Editing a nanobody against a helix-turn-helix transcriptional regulator from Rothia

The target, a Rothia helix-turn-helix transcriptional regulator or one domain of it: MPRKGTGKANRFSELLNEEIKVLMTRQSQTLVSMEEQTGISRNRLSKSVYNSESPLNTNELDQLCKALGAKPSEVVRRAERALQYESFALAAYRSDEPKGADEIFE

The starting nanobody binder, numbered sequentially along the chain: EVQLVESGGGLVQAGGSLRLSCAASGSISPIYGEGWYRQAPGKQRVVVASIFTGDRTIYSNSVKGRFTISRDNAKNTVYLQMNSLKPEDTAVYYCWLLDFDENSYWGQGTQVTVSS

In silico complex, binder last:
Amino acid sequence: MPRKGTGKANRFSELLNEEIKVLMTRQSQTLVSMEEQTGISRNRLSKSVYNSESPLNTNELDQLCKALGAKPSEVVRRAERALQYESFALAAYRSDEPKGADEIFE
Amino acid sequence: EVQLVESGGGLVQAGGSLRLSCAASGSISPIYGEGWYRQAPGKQRVVVASIFTGDRTIYSNSVKGRFTISRDNAKNTVYLQMNSLKPEDTAVYYCWLLDFDENSYWGQGTQVTVSS
Repeated sequence: MPRKGTGKANRFSELLNEEIKVLMTRQSQTLVSMEEQTGISRNRLSKSVYNSESPLNTNELDQLCKALGAKPSEVVRRAERALQYESFALAAYRSDEPKGADEIFE
Repeated sequence: EVQLVESGGGLVQAGGSLRLSCAASGSISPIYGEGWYRQAPGKQRVVVASIFTGDRTIYSNSVKGRFTISRDNAKNTVYLQMNSLKPEDTAVYYCWLLDFDENSYWGQGTQVTVSS
């Protein structure tokens, strides 16, 4: 198994973790309730979803999405959109309006 | 719905400082990012500074080292500390907010005028 997949979360993985965190927050899910539904330990959830110290792996993403009633494809799409916002802001300091936000969400 | 209210603009001498505030109110979804843009007369609106989830900050090269963006989550307020102001910083400054529901919001803008 590639060792790189277990290292610190890159920016995309941080954003993916944040999307899961947002879903948990909206549903008033606790670390305890998510552990019960998914089998992912509270410590693991804290290190990934809340603190982004490491990326979620594919199995974990699947289990979390099922528990949250979310499609993995939509979670990934949202993380990609968020990354596009950041990339636009980094690349285009000349925007005549917050086009990054509008262009991405149009 | 979210409302953004800027404050702290005004007239200041070159070399001076201002602190802009942008308070968010209303039914606020989790915030993905916030920031400041500015528009000088006859020019395009451009990025000044942004702060994204995970405390990732981005500054335009023209303000790096002089301006600092920060956030007070308890007050749902983002700040722009503007030091060593130059006449070139004269502009209307707009705050901006993007939430995780892909909604974006703008403030009405606050005038900053830096006299030489």

All structures and effects on binding described here are computed rather than measured.

Problem: The starting binder is the first reference. What happens with F52Y in CDR2 and D101T in CDR3?

Solution: The pair is predicted to be damaging. In the reference, F52 lies against target E86 and D101 forms a salt bridge with target R26. Threonine cannot supply that charge, but the variant has no reliable pose to show which edit matters.

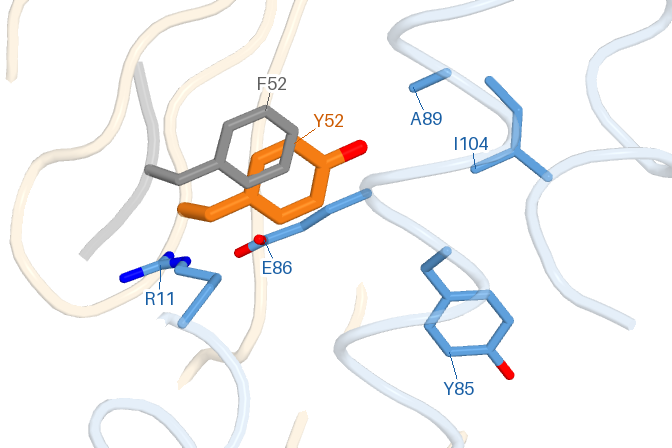
F52Y near target Y85, E86 and A89, with the old side chain gray, the new one orange and target residues blue. Here and below, any dashes link polar atoms that lie close in one sampled model; the text counts only contacts that most of the models share.

Problem: How does the binder fare with Y32W in CDR1 and F52S?

Solution: It ranks lower, and its placement is uncertain. Y32 touches target L15, A82 and E86, hydrogen bonding to E86 and the A82 backbone. Tryptophan may fit this site poorly, or serine may be too small to replace the F52 ring.

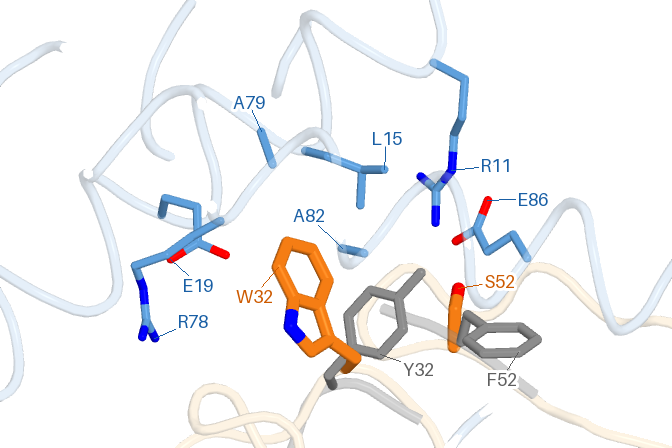
Y32W and F52S laid onto the earlier pose, near target L15, A82 and E86.

Problem: What follows from Y32F together with G54L in CDR2?

Solution: The model finds this variant far more likely to bind. F32 gives up tyrosine's hydrogen bonds and sits against target A82, Y85 and E86. Where glycine made no lasting contact, L54 meets target E14 and E18, probably covering their nonpolar stems. Binder E102 also gains a hydrogen bond to target Y85. Either edit could drive the gain, and both enter the reference.

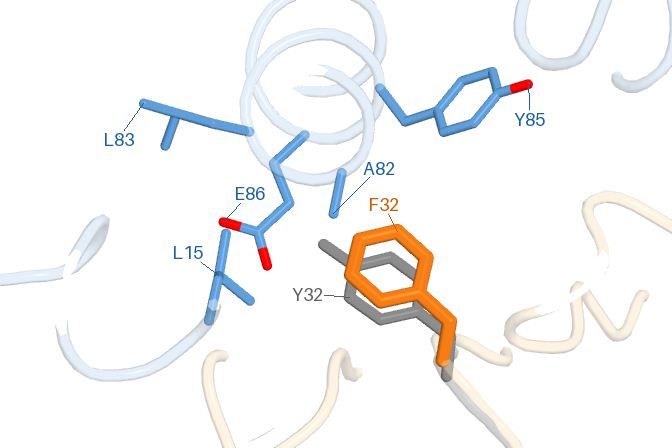
Y32F among target L15, A82, Y85 and E86.

Problem: What do F32V and the CDR3 edit F100Q do?

Solution: They are predicted to be severely damaging, leaving no trustworthy pose. F100 normally rests on target E18, E19 and V22, with its backbone hydrogen bonded to target R78. Both edits remove a ring, so lost packing is a plausible cause.

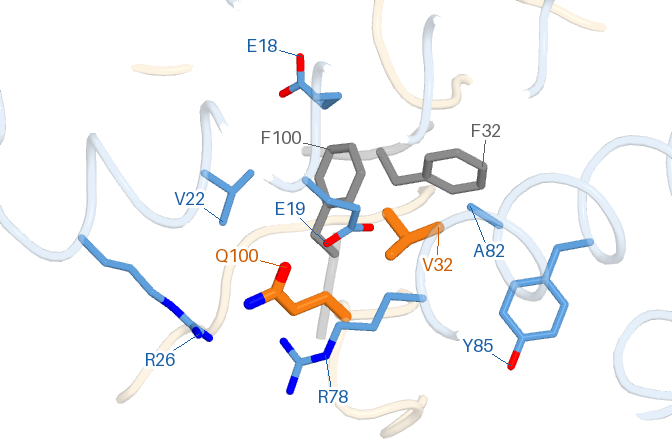
F100Q and F32V near target E18, E19, V22, A82 and Y85.

Problem: How do F52L and Y59E, both in CDR2, compare with the reference?

Solution: The variant ranks lower. F52 reaches target E86 and A89, whereas leucine keeps only E86, suggesting that it covers the helix less well. Position 59 only grazes target Y93 before and after. Packing also disappears between binder T53 and target E18, and between binder L98 and target Y85.

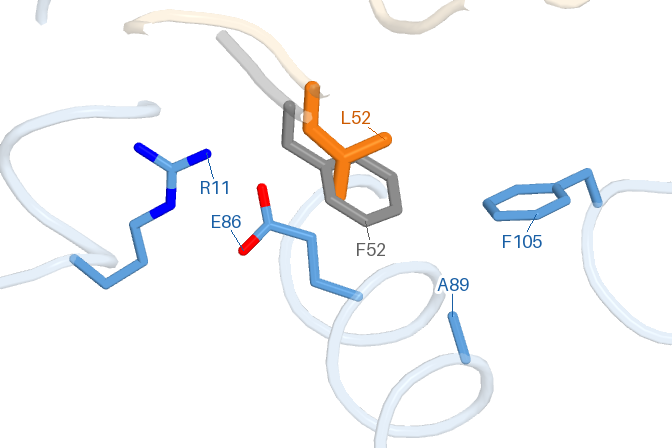
F52L beside target E86 and A89.

Problem: What is the effect of P30F in CDR1 with F100R?

Solution: Binding becomes less likely, by the model. The new contacts look attractive: F30 extends proline's contact with target V22 to T25 and R26, and R100 forms salt bridges with target E18 and E19. However, the ring's packing on those glutamates goes, as does that of binder T53 on target E18 and binder S60 on target Y93. Exposed salt bridges compete with water and may not repay such losses.

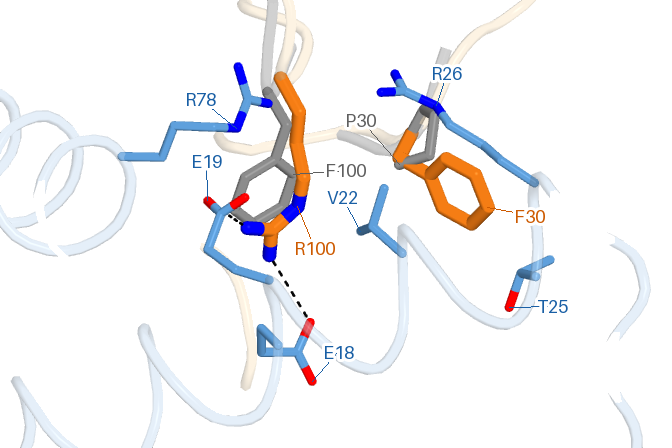
F100R and P30F near target E18, E19, V22, T25 and R26.

Problem: What comes of F32W with L98F in CDR3?

Solution: This combination ranks lower. W32 keeps target A82 and Y85 but trades E86 for R81, while F98 touches target Y85 and F105 as leucine did. Binder A49 gains a backbone hydrogen bond to target Y93, but binder E102 loses its packing on target R81 and Y85 and its hydrogen bond to Y85. The larger rings may crowd it out.

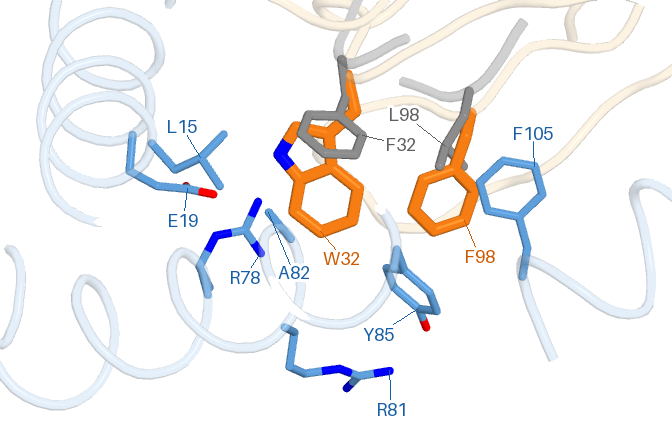
F32W and L98F near target R81, A82, Y85 and F105.

Problem: How does F32Y fare alongside E102A in CDR3?

Solution: The prediction is of heavy damage. Y32 retains only target A82. E102 lies along target R81 and Y85, with a salt bridge to the first and a hydrogen bond to the second; alanine, short and uncharged, merely brushes Y85. Binder T53 also loses its hydrogen bond to target E18, and binder I58 leaves target L90.

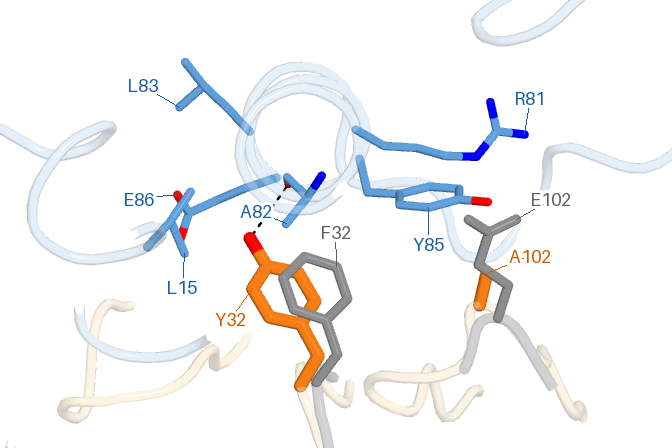
F32Y and E102A near target R81, A82, Y85 and E86.

Problem: What results from combining F32W with D101F?

Solution: The design ranks far lower and cannot be placed reliably. Phenylalanine removes the charge that pairs with target R26, while tryptophan adds bulk where F32 meets target A82, Y85 and E86. Either could be responsible.

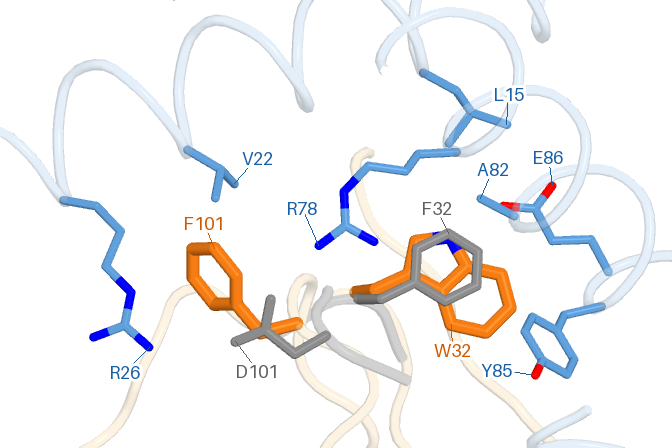
F32W and D101F near target R26, A82, Y85 and E86.

Problem: What does the model make of F32S with E102A?

Solution: It finds binding much less likely and settles on no clear pose. F32 and E102 both touch target Y85 in the reference, so shrinking them together probably leaves that part of the helix uncovered.

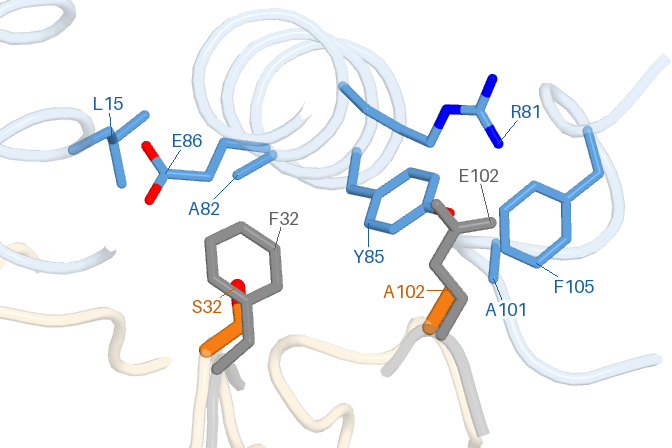
E102A and F32S near target R81, A82, Y85 and E86.

Problem: What happens with S29G in CDR1 and L98Y?

Solution: The edits are predicted to be tolerated, with little change in rank. Glycine gives up only a faint contact with target R26. Y98 keeps target Y85 but loses F105, and binder E102 lets go of Y85. New packing of binder V47 on target I104 and binder F52 on target Y85 may compensate. Neither edit is carried forward.

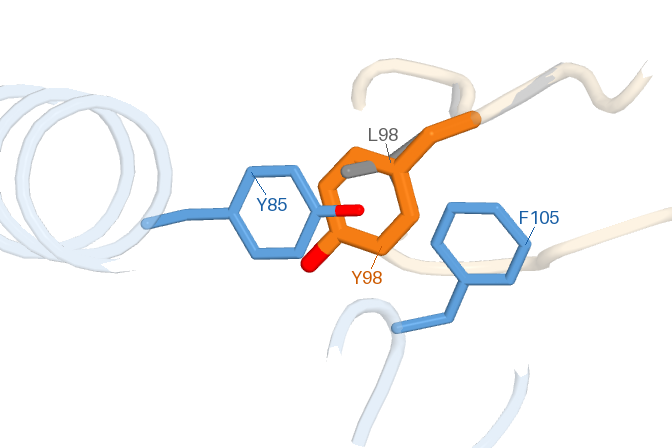
L98Y beside target Y85 and F105.

Problem: What follows from P30I with R56Y in CDR2?

Solution: The pair is predicted to be advantageous. I30 keeps target V22 and adds T25. R56 has a salt bridge to target E86 but sits near the like charge of target R11; tyrosine lies against both, plausibly relieving repulsion. Binder V47 gains target I104, and binder N61 hydrogen bonds to the backbone of target Y93 and R94. Both edits join the reference.

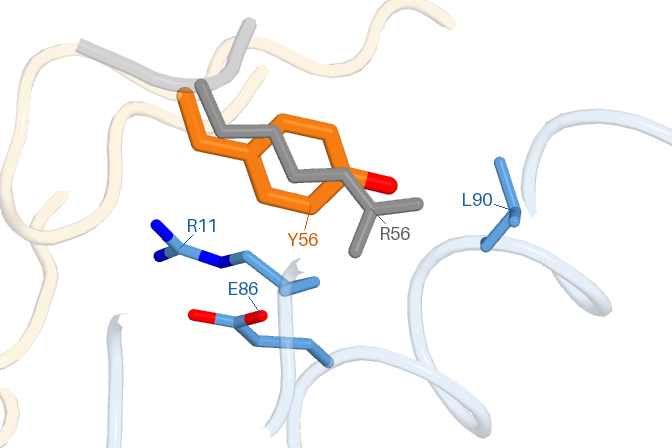
R56Y with target R11, E86 and L90.

Problem: How do E34M in CDR1 and S104T in CDR3 affect the design?

Solution: It ranks higher. Threonine, with its extra methyl group, reaches target F105, where serine made no stable contact. Position 34 has no lasting target contact either way, so contacts cannot explain any part it plays. Binder F32 gains target L15 and binder V47 pairs backbones with target K99, while binder N61 loses its bond to target R94. This variant becomes the reference.

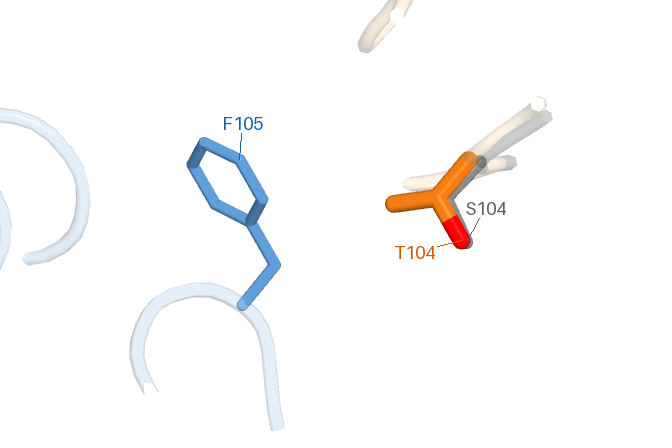
S104T beside target F105.

Problem: What is the result of F52Y with the neighboring edit T53V?

Solution: Binding is far less likely, by the model, and the pose is unresolved. T53 hydrogen bonds to target E18 and, through its backbone, to target R11. Valine has a similar shape but no hydroxyl, while tyrosine adds one where F52 meets target E86 and A89. Either change in polarity may be at fault.

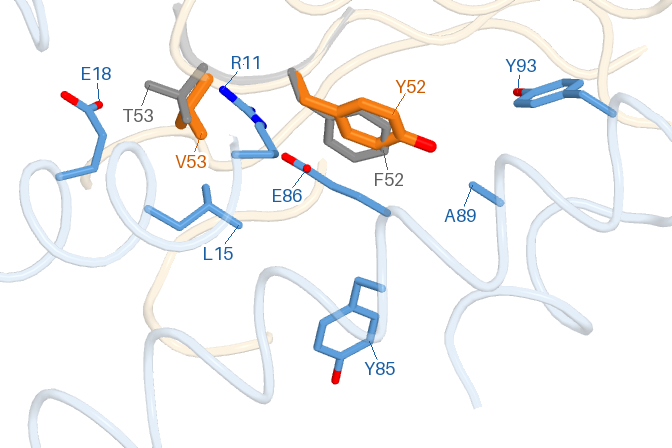
F52Y and T53V laid onto the earlier pose, near target R11, E18, E86 and A89.

Problem: How does the binder respond to F32W with Y59I?

Solution: Its rank falls sharply. W32 keeps target L15 and A82 but loses E86, and I59 drops a marginal contact with target Y93. In the framework, binder R45 and V47 lose their backbone bonds to target G100 and K99, and V47 leaves target I104. The local changes do not readily explain these wider losses.

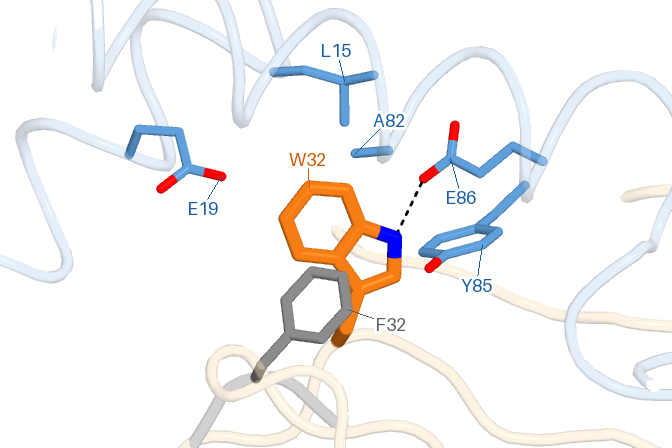
F32W among target L15, A82, Y85 and E86.

Problem: What do F100H and T104L do together?

Solution: They are predicted to be damaging. H100 keeps target V22 and the backbone bond to target R78, but its smaller, more polar ring no longer covers target E18 and E19, which may account for the decline. Leucine touches target F105 as threonine did. Binder R45 also loses its backbone bond to target G100.

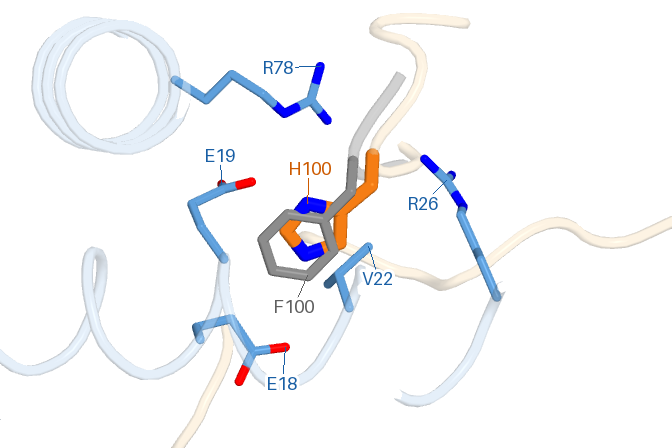
F100H near target E18, E19, V22 and R78.

The best design comes from round 13 and ranks far higher than the start, with a confidently predicted interface. It carries P30I, Y32F, E34M, G54L, R56Y and S104T.

Its sequence: EVQLVESGGGLVQAGGSLRLSCAASGSISIIFGMGWYRQAPGKQRVVVASIFTLDYTIYSNSVKGRFTISRDNAKNTVYLQMNSLKPEDTAVYYCWLLDFDENTYWGQGTQVTVSS

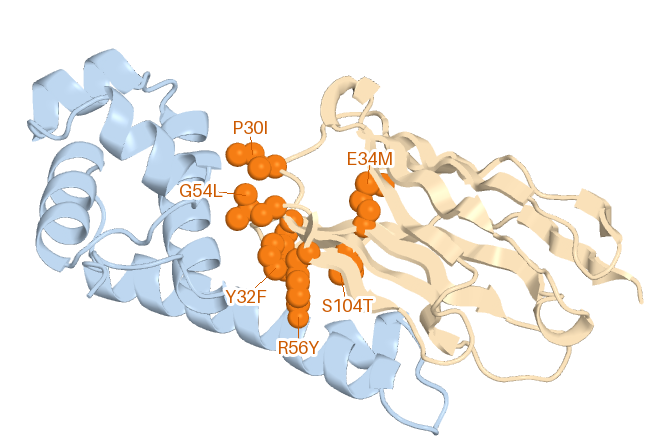
The final complex, with the target pale blue, the binder pale orange and side chains that differ from the start as orange spheres.

The predictions favor broad packing across this target's helices, even over charged residues. Because edits come in pairs, each single preference is an inference. The favored binder has phenylalanine at 32 against target L15, A82 and E86, at 52 against target E86 and A89, and at 100 across target E18, E19 and V22. Around these, aliphatic side chains suit 30 and 54, and a neutral ring suits 56 beside target R11. Binder L98 and T104 cover target F105, while the framework holds the target's K99 and G100 backbone.

The model also favors keeping specific polar partners: binder T53 for target E18, binder D101 for target R26, and binder E102 for target R81 and Y85. It argues against removing these, against tryptophan or small residues at 32, and against replacing the phenylalanines at 52 and 100, even when the replacement offers new salt bridges.